How does a small helical protein grip a surface that mixes exposed aromatic and aliphatic side chains with polar groups and charges of both signs? Covering the greasy parts is favorable, but each polar group stripped of water needs a new partner. This is the problem posed by a largely helical site on the regulatory protein RecX from a Bacteroidota bacterium.

Target sequence: MMPEPENSNREHTRDETGDAWLLEKLPLEITRTETQKKRSDRLSLFHKEQFLAGVSTTIADRLALHAGSILTQGLLRKIRQEEDREKAFASGYSLIAIRDHSEQEFIQKLKRRGFSDEIVQSCRRSFADKDLLNDERFAVQFAQSKFSVNGWGPSKILSALRRKGISEAIARKALEDTFQEDDATESCIQLIQKREAHFRREVDPIKRKQKVFRFLHSKGYTMDVIHASSKEIEWLC

Starting binder, a three-helix miniprotein of 68 residues: MPRRRKRTRAELRANLKRLVEKRLEIAKEYEKHGSPSKARKFFKRAREILDALEGDNFEELIERLFDW

Here is the predicted structure of the unmutated complex.
């Protein structure tokens, strides 16, 4: 049972939802509505002196709820379903506020927050339609950042994008946009030179070259690019 | 020693500026519809990104802000 939120002296039992008590009493006439003083986006519904429920003002307007309306079990369920949809959209905007997301990452995060599959997919579709989700844009930003900051090569970036749910076609296009001409070879040269003192501690030239190759391969560069890069480094010849 | 090619760095910077504009667009919609606390969240993030773009090491700052 969910009595009035404040000043209630009524004893109530709470199962999983706050509405179980109210559903048993419905239908009831809504005799008064009151905008909440601290929450202008919330409307309190009353039957005479009894508080029934708080609802979104936006949803109340959309459903034409007013004094004189009859609150039925079906109407209350519809109100709560629409409120869950509003919460999912607000949660989605909160995620997008931080950074772009892949569609898969967005879906997974909303599911972890407890929204139903139906609501999550509705939110995903709406955000995609508004260009708030765009896997192509996400993939380019991710690839450019990982290459620019972490020195990741194409293979490592491709694998990471695929784990985030980016299609192979989109991921490869992002790599083409990120790695042009000699970008990968030049990056490998810079990575080797940055770690020169480390690699040169290995005195055996064969073992030294093997260490460089393992390092660059772990960064996601291909053997052809690694070989080409190593030829430009005097202390590796 | 340069950490990044000039072209890729410029492209990343341009993409992040477009992201800022999208954030501001969303913030203005929240203000218009009476949700100023939500609007402030988007304004704050846009400011953080812009501040990072002004820094000499914006790439590392952006990686930290985004926590990919």
């Amino acid at each position: 049972m969910m009595p009035e939120p404040e000043n209630s002296n009524r004893e109530h039992t709470r199962d999983e939802t706050g509405d179980a008590w109210l559903l048993e009493k419905l239908p009831l006439e809504i005799t008064r509505t009151e905008t909440q003083k601290k929450r202008s986006d919330r409307l309190s519904l009353f039957h005479k002196e009894q508080f029934l429920a708080g609802v979104s003002t936006t949803i109340a307007d959309r459903l034409a709820l007013h004094a004189g309306s009859i609150l039925t079990q079906g109407l209350l369920r519809k109100i709560r379903q629409e409120e869950d949809r509003e919460k999912a959209f607000a949660s989605g905007y909160s995620l997008i506020a931080i950074r772009d997301h892949s569609e898969q990452e967005f879906i997974q995060k909303l599911k972890r927050r407890g929204f139903s599959d139906e609501i999550v997919q509705s939110c995903r579709r709406s955000f995609a339609d508004k260009d708030l989700l765009n896997d192509e844009r996400f993939a380019v930003q991710f690839a450019q950042s990982k290459f620019s900051v972490n020195g990741w090569g194409p293979s490592k970036i491709l694998s990471a994008l695929r784990r985030k749910g980016i299609s192979e076609a989109i991921a490869r296009k992002a790599l083409e946009d990120t790695f042009q001409e000699d970008d990968a070879t030049e990056s490998c040269i810079q990575l080797i030179q940055k770690r020169e003192a480390h690699f040169r501690r290995e005195v055996d030239p064969i073992k030294r070259k093997q260490k460089v190759f393992r390092f660059l391969h772990s960064k996601g560069y291909t053997m052809d690019v690694i070989h080409a890069s190593s030829k430009e480094i005097e202390w590796l010849c | 020693m340069p950490r990044r090619r000039k072209r890729t760095r410029a492209e990343l910077r341009a993409n992040l500026k477009r992201l800022v504009e999208k954030r501001l667009e969303i913030a203005k919609e929240y203000e218009k519809h009476g949700s100023p606390s939500k609007a402030r969240k988007f304004f704050k993030r846009a400011r953080e990104i812009l501040d990072a773009l002004e820094g000499d090491n914006f790439e590392e700052l952006i990686e930290r802000l985004f926590d990919w």

All structures and outcomes here come from model predictions, and none has been measured. Each design makes substitutions in the incumbent, the best binder so far, and is compared with it.

## Design 1: position 65

Threonine goes in place of Leu65, a third-helix residue that only grazes target Ile98. Predicted binding is reduced, and the starting binder remains the incumbent. No reliable bound arrangement emerges. Leucine may help hold the binder's helices together, a job less suited to small, polar threonine.

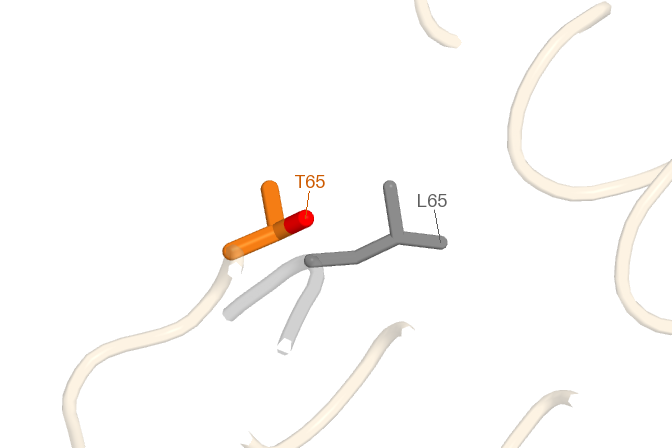
Threonine in place of Leu65, with the old side chain gray and the new one orange; target residues, blue in these close-ups, are too distant to appear here. Each close-up shows one of several predicted models, with close polar atoms joined by dashes; some don't hold up in repeat predictions, and the text doesn't count them.

## Design 2: positions 12, 30 and 42

This design has isoleucine in place of Leu12, which rests on target Gln144 and Ser145, and leucine in place of both Tyr30 and Phe42. Both rings touch target Tyr93, and Phe42 also meets target Ala97. The set is predicted to diminish binding sharply and is dropped. The binder's placement becomes uncertain. Losing aromatic cover for Tyr93 is a plausible cause, though no substitution is isolated.

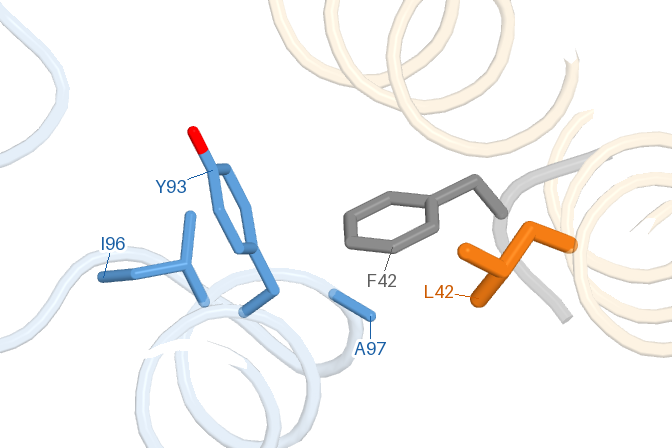
Leucine in place of Phe42, overlaid on the earlier pose beside target Tyr93, Ile96 and Ala97.

## Design 3: positions 7, 45 and 66

Isoleucine goes in place of Arg7, glutamine in place of Arg45 and tyrosine in place of Phe66. Arg7 engages target Gln180 and Asp183, Arg45 hydrogen-bonds to the backbone of target Ile98, and Phe66 lies against target Arg99. Together they are predicted to be very harmful, so the incumbent stays. The complex cannot be modelled confidently. Isoleucine cannot reproduce Arg7's salt bridge or hydrogen bond, which may be part of the cost.

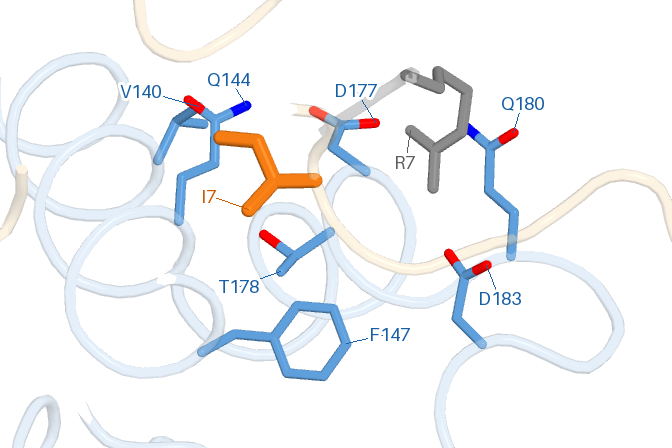
Isoleucine in place of Arg7, overlaid on the earlier pose near target Gln180 and Asp183.

## Design 4: positions 3, 26 and 59

Valine goes in place of Arg3, Ile26 and Glu59. Arg3 has no lasting partner, Ile26 touches target Tyr93, and Glu59 hydrogen-bonds to target Ser148. Predicted binding is greatly reduced, and all three are discarded. No dependable pose is available to explain why, although valine's branched side chain is generally a poor fit for helices.

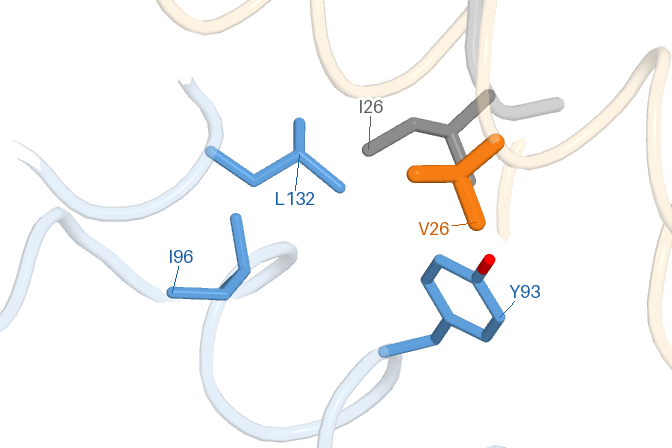
Valine in place of Ile26, with target Tyr93, Ile96 and Leu132.

## Design 5: position 4

Phenylalanine goes in place of Arg4, which sits early in the first helix without a steady target contact. This is predicted to be harmful and is not kept. The binder finds no convincing position, so contacts offer no explanation.

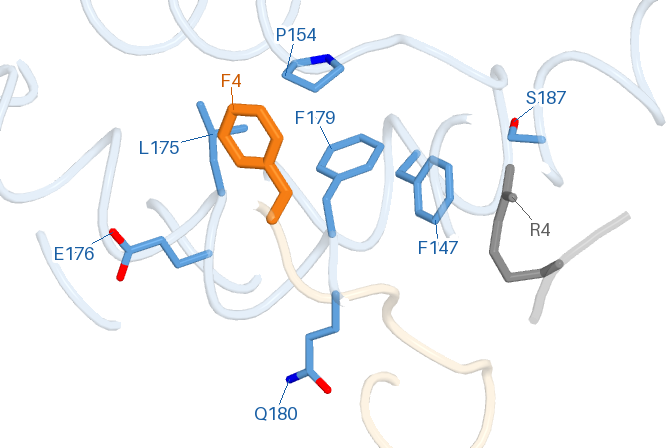
Phenylalanine in place of Arg4, overlaid on the earlier pose near target Phe147, Phe179 and Gln180.

## Design 6: positions 4, 25 and 68

Phenylalanine in place of Arg4 now comes with glutamine in place of Glu25, also without a steady partner, and phenylalanine in place of Trp68. That terminal tryptophan nestles among target Arg99, Phe138, Gln141, Phe142, Ser145 and Lys146, hydrogen-bonding to Ser145. The combination is predicted to boost binding greatly and becomes the incumbent.

The binder shifts. Phe4 meets target Val149, while Gln25 touches target Leu132 and hydrogen-bonds to the backbone of target Lys130, something a charged glutamate cannot do as a donor. Phe68 keeps tryptophan's packing partners without its hydrogen bonds. Since Phe4 alone was unfavorable, the gain apparently requires at least one of its companions.

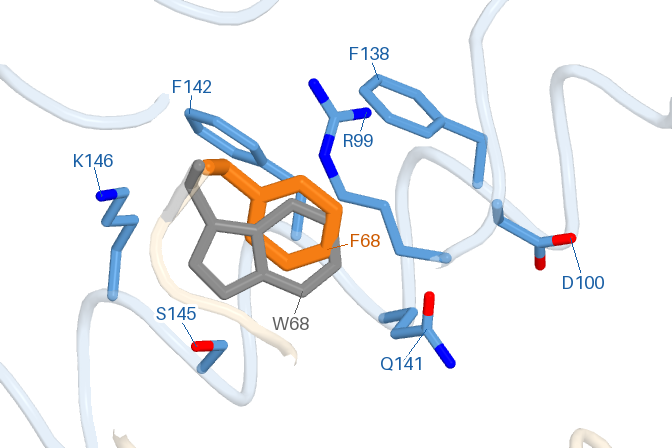
Phenylalanine in place of Trp68, among target Arg99, Phe138, Gln141, Phe142, Ser145 and Lys146.

## Design 7: position 8

Glutamate goes in place of Thr8, a first-helix residue that now just brushes target Ser148. Predicted binding is improved, and the substitution is carried forward. Glu8 lies against Ser148 and hydrogen-bonds to it, suggesting that a longer side chain closes a gap.

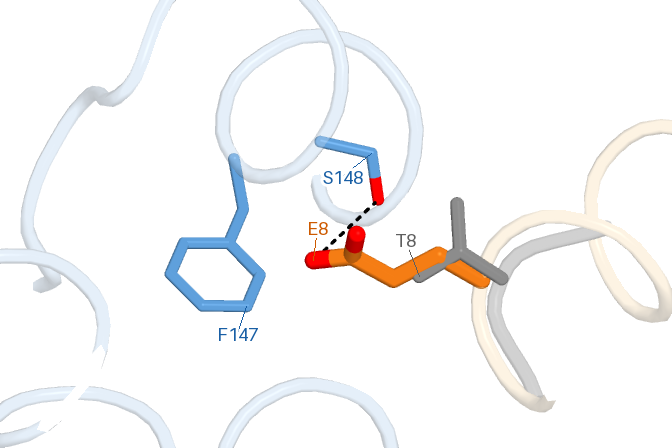
Glutamate in place of Thr8, beside target Phe147 and Ser148.

## Design 8: position 12

One helical turn along, histidine goes in place of Leu12, which also has only a glancing contact with target Ser148. The change is predicted to be helpful, giving a new incumbent. His12 hydrogen-bonds to Ser148, so its polar ring probably suits this hydroxyl better than leucine's hydrocarbon does.

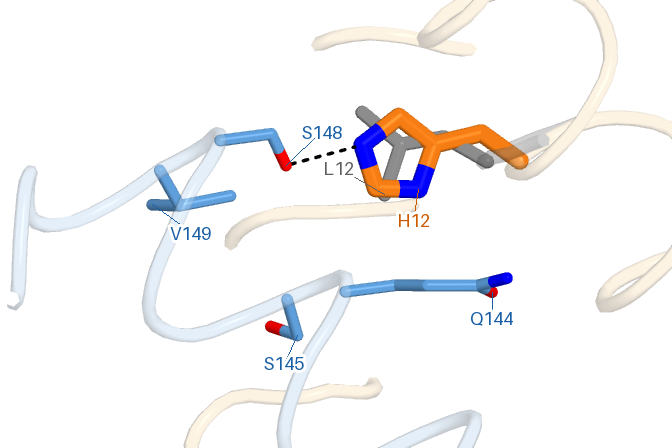
Histidine in place of Leu12, with target Gln144, Ser145, Ser148 and Val149.

## Design 9: positions 22, 29 and 66

Here isoleucine stands in place of Lys22, lysine in place of Glu29 and aspartate in place of Phe66. Lys22 pairs with target Asp100, despite nearby target Arg137, and Glu29 pairs with target Lys130. Phe66 covers target Arg99 and Gln141. The trio is predicted to diminish binding and is set aside.

Asp66 forms a salt bridge with target Lys146, but both earlier charge pairs disappear, as do the ring's packing and binder Gln25's contacts. The new pair seemingly fails to repay these losses.

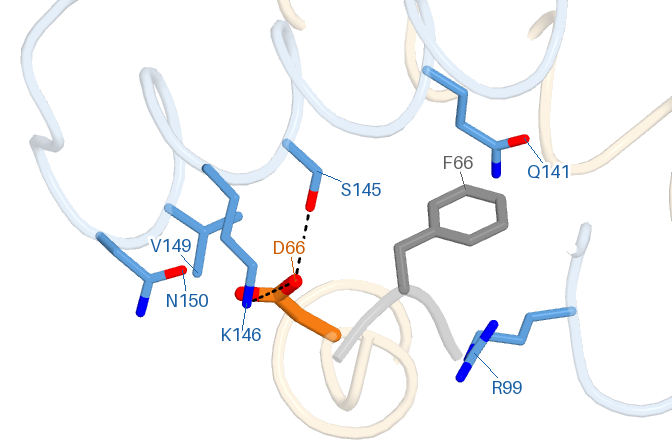
Aspartate in place of Phe66, near target Arg99, Gln141, Ser145 and Lys146.

## Design 10: positions 15, 26 and 29

Serine goes in place of Asn15, valine in place of Ile26 and glutamine in place of Glu29. Asn15 hydrogen-bonds to target Gln144, Ile26 spans target Tyr93, Ile96 and Ala97, and Glu29 pairs with target Lys130. Predicted binding is reduced, leaving the incumbent in place.

In a shifted pose, Ser15 bonds to target Gln141 instead, Val26 misses Ile96, and Gln29 has no steady partner. Shorter reach and lost charge may both contribute.

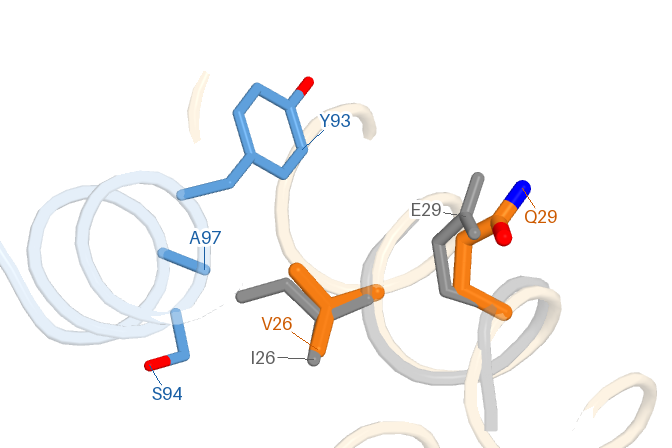
Valine in place of Ile26 and glutamine in place of Glu29, near target Tyr93, Ser94 and Ala97, with the old binder overlaid on the new pose.

## Design 11: position 5

Isoleucine goes in place of Arg5, which now forms salt bridges with target Asp183 and Glu186. The swap is predicted to be harmful, and arginine stays. Ile5 makes no lasting contact, probably because this acidic patch calls for a long, positive side chain.

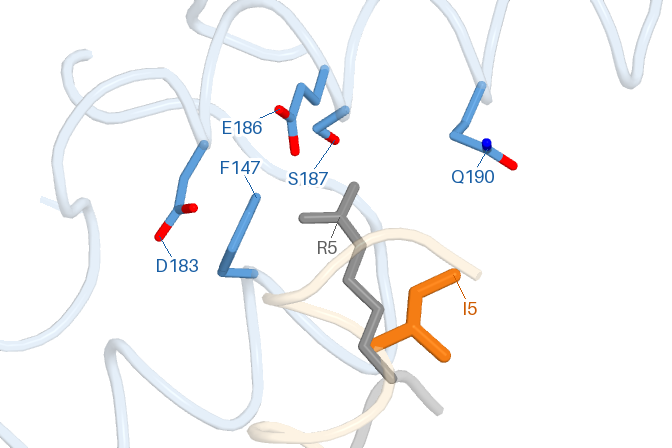
Isoleucine in place of Arg5, near target Asp183, Glu186 and Gln190.

## Design 12: position 11

Asparagine goes in place of Glu11, which leans on target Gln144. Predicted binding is essentially unchanged, so the incumbent is retained. Asn11 keeps the same contact, which suggests that the negative charge matters little here.

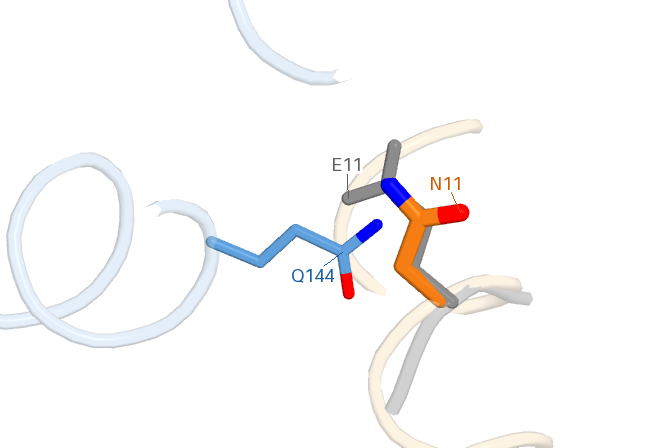
Asparagine in place of Glu11, beside target Gln144.

## Design 13: position 4

Methionine goes in place of Phe4, whose ring now rests on target Ser148 and Val149. This is predicted to diminish binding and is not adopted. Met4 holds no steady contact, and binder Arg7 stops packing on target Gln180. In this pose, a rigid ring may settle against the surface better than a flexible chain.

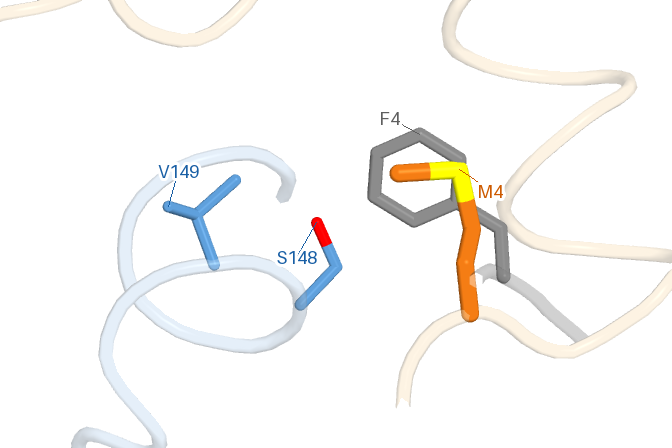
Methionine in place of Phe4, with target Ser148 and Val149.

## Design 14: position 26

Phenylalanine goes in place of Ile26, which sits against target Tyr93, Ile96 and Ala97. Predicted binding falls steeply, and isoleucine is kept. Phe26 preserves those contacts and adds target Leu132, but binder Gln25 loses its hold on target Leu132 and Lys130. The larger ring probably crowds out its neighbor, so touching more residues need not mean a better fit.

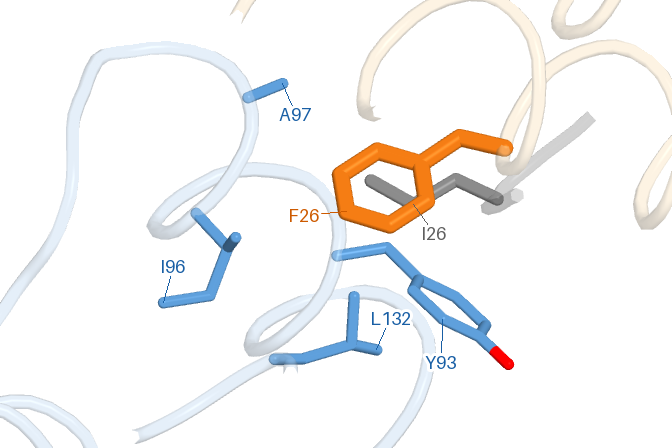
Phenylalanine in place of Ile26, among target Tyr93, Ile96, Ala97 and Leu132.

## Design 15: positions 4, 19 and 45

This design carries glutamine in place of Phe4, aspartate in place of Leu19 and methionine in place of Arg45. Phe4 lies on target Ser148 and Val149, while Leu19 and Arg45 skim the target around Ala97 and Ile98. The set is predicted to be very harmful and is abandoned.

Gln4 only grazes target Phe147 and Glu186, and the other two lack steady contacts. Losing the ring and putting a charge near hydrophobic residues are both plausible costs, but they cannot be separated here.

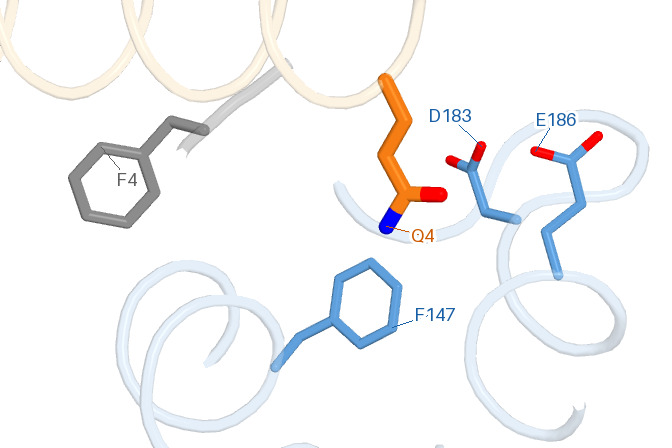
Glutamine in place of Phe4, near target Phe147, Asp183 and Glu186, with the old binder overlaid on the new pose.

## Design 16: position 15

Aspartate goes in place of Asn15, which touches target Gln141 and hydrogen-bonds to target Gln144. Predicted binding is reduced, so asparagine remains. Asp15 still touches Gln141 but loses the hydrogen bond. With shape nearly preserved, the likely cause is the exchange of an amide, which can donate hydrogen bonds, for a charged acceptor.

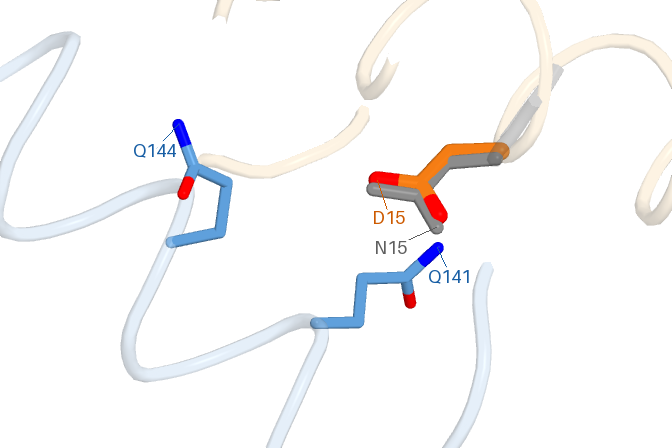
Aspartate in place of Asn15, beside target Gln141 and Gln144.

## Design 17: position 8

Methionine goes in place of Glu8, which in the incumbent rests on target Ser148 without a steady hydrogen bond. The substitution is predicted to boost binding and is kept. Met8 spreads across target Gln144, Phe147 and Ser148, while binder Phe4 moves onto target Phe147 and Asp183. Length appears useful at position 8, and a nonpolar chain seems better suited to the nearby ring.

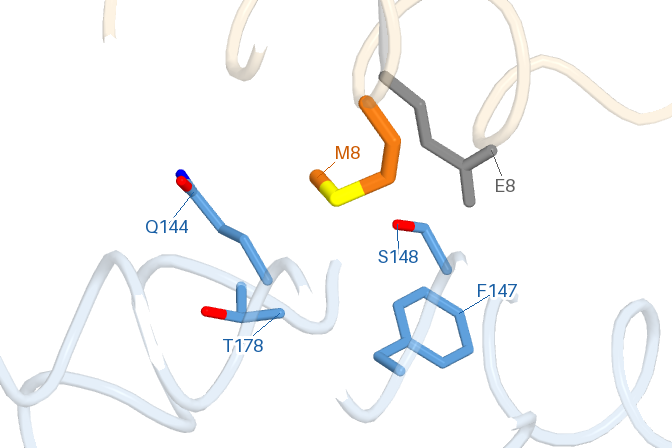
Methionine in place of Glu8, with target Gln144, Phe147, Ser148 and Thr178.

## What the target wants

Design 17 is the best overall, with a confidently modelled interface and predicted binding greatly improved over the start. It carries Phe4, Met8, His12, Gln25 and Phe68.

Final sequence: MPRFRKRMRAEHRANLKRLVEKRLQIAKEYEKHGSPSKARKFFKRAREILDALEGDNFEELIERLFDF

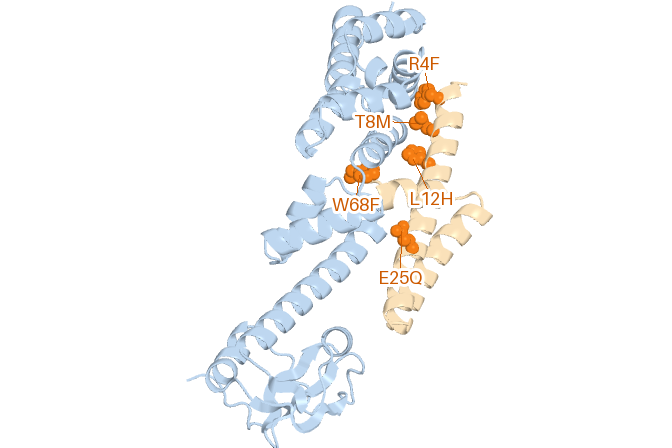
The final complex, with the target pale blue, the binder pale orange and side chains that differ from the start as orange spheres.

Along the binder's first helix, the predictions favor an aromatic ring at 4 and a long nonpolar chain at 8, both against target Phe147. They favor histidine at 12 and asparagine at 15 for hydrogen bonds to target Ser148 and Gln144. Arginine is preferred to isoleucine at 5, while 11 accepts either glutamate or asparagine. Farther along, isoleucine at 26 fits target Tyr93, Ile96 and Ala97 while leaving room for Gln25.

Other preferences rest on grouped substitutions and are less certain. These include glutamine at 25, arginine at 7 for target Asp183, lysine at 22 for target Asp100, and rings at 30, 42 and 66. The same caution applies to phenylalanine at 68, against target Phe138 and Phe142.

The predictions disfavor extra bulk at 26, aspartate at 15, threonine at 65 and removal of the ring at 4. That ring is unfavorable when added alone to the starting binder, so each preference should be judged in the context of the surrounding sequence and pose.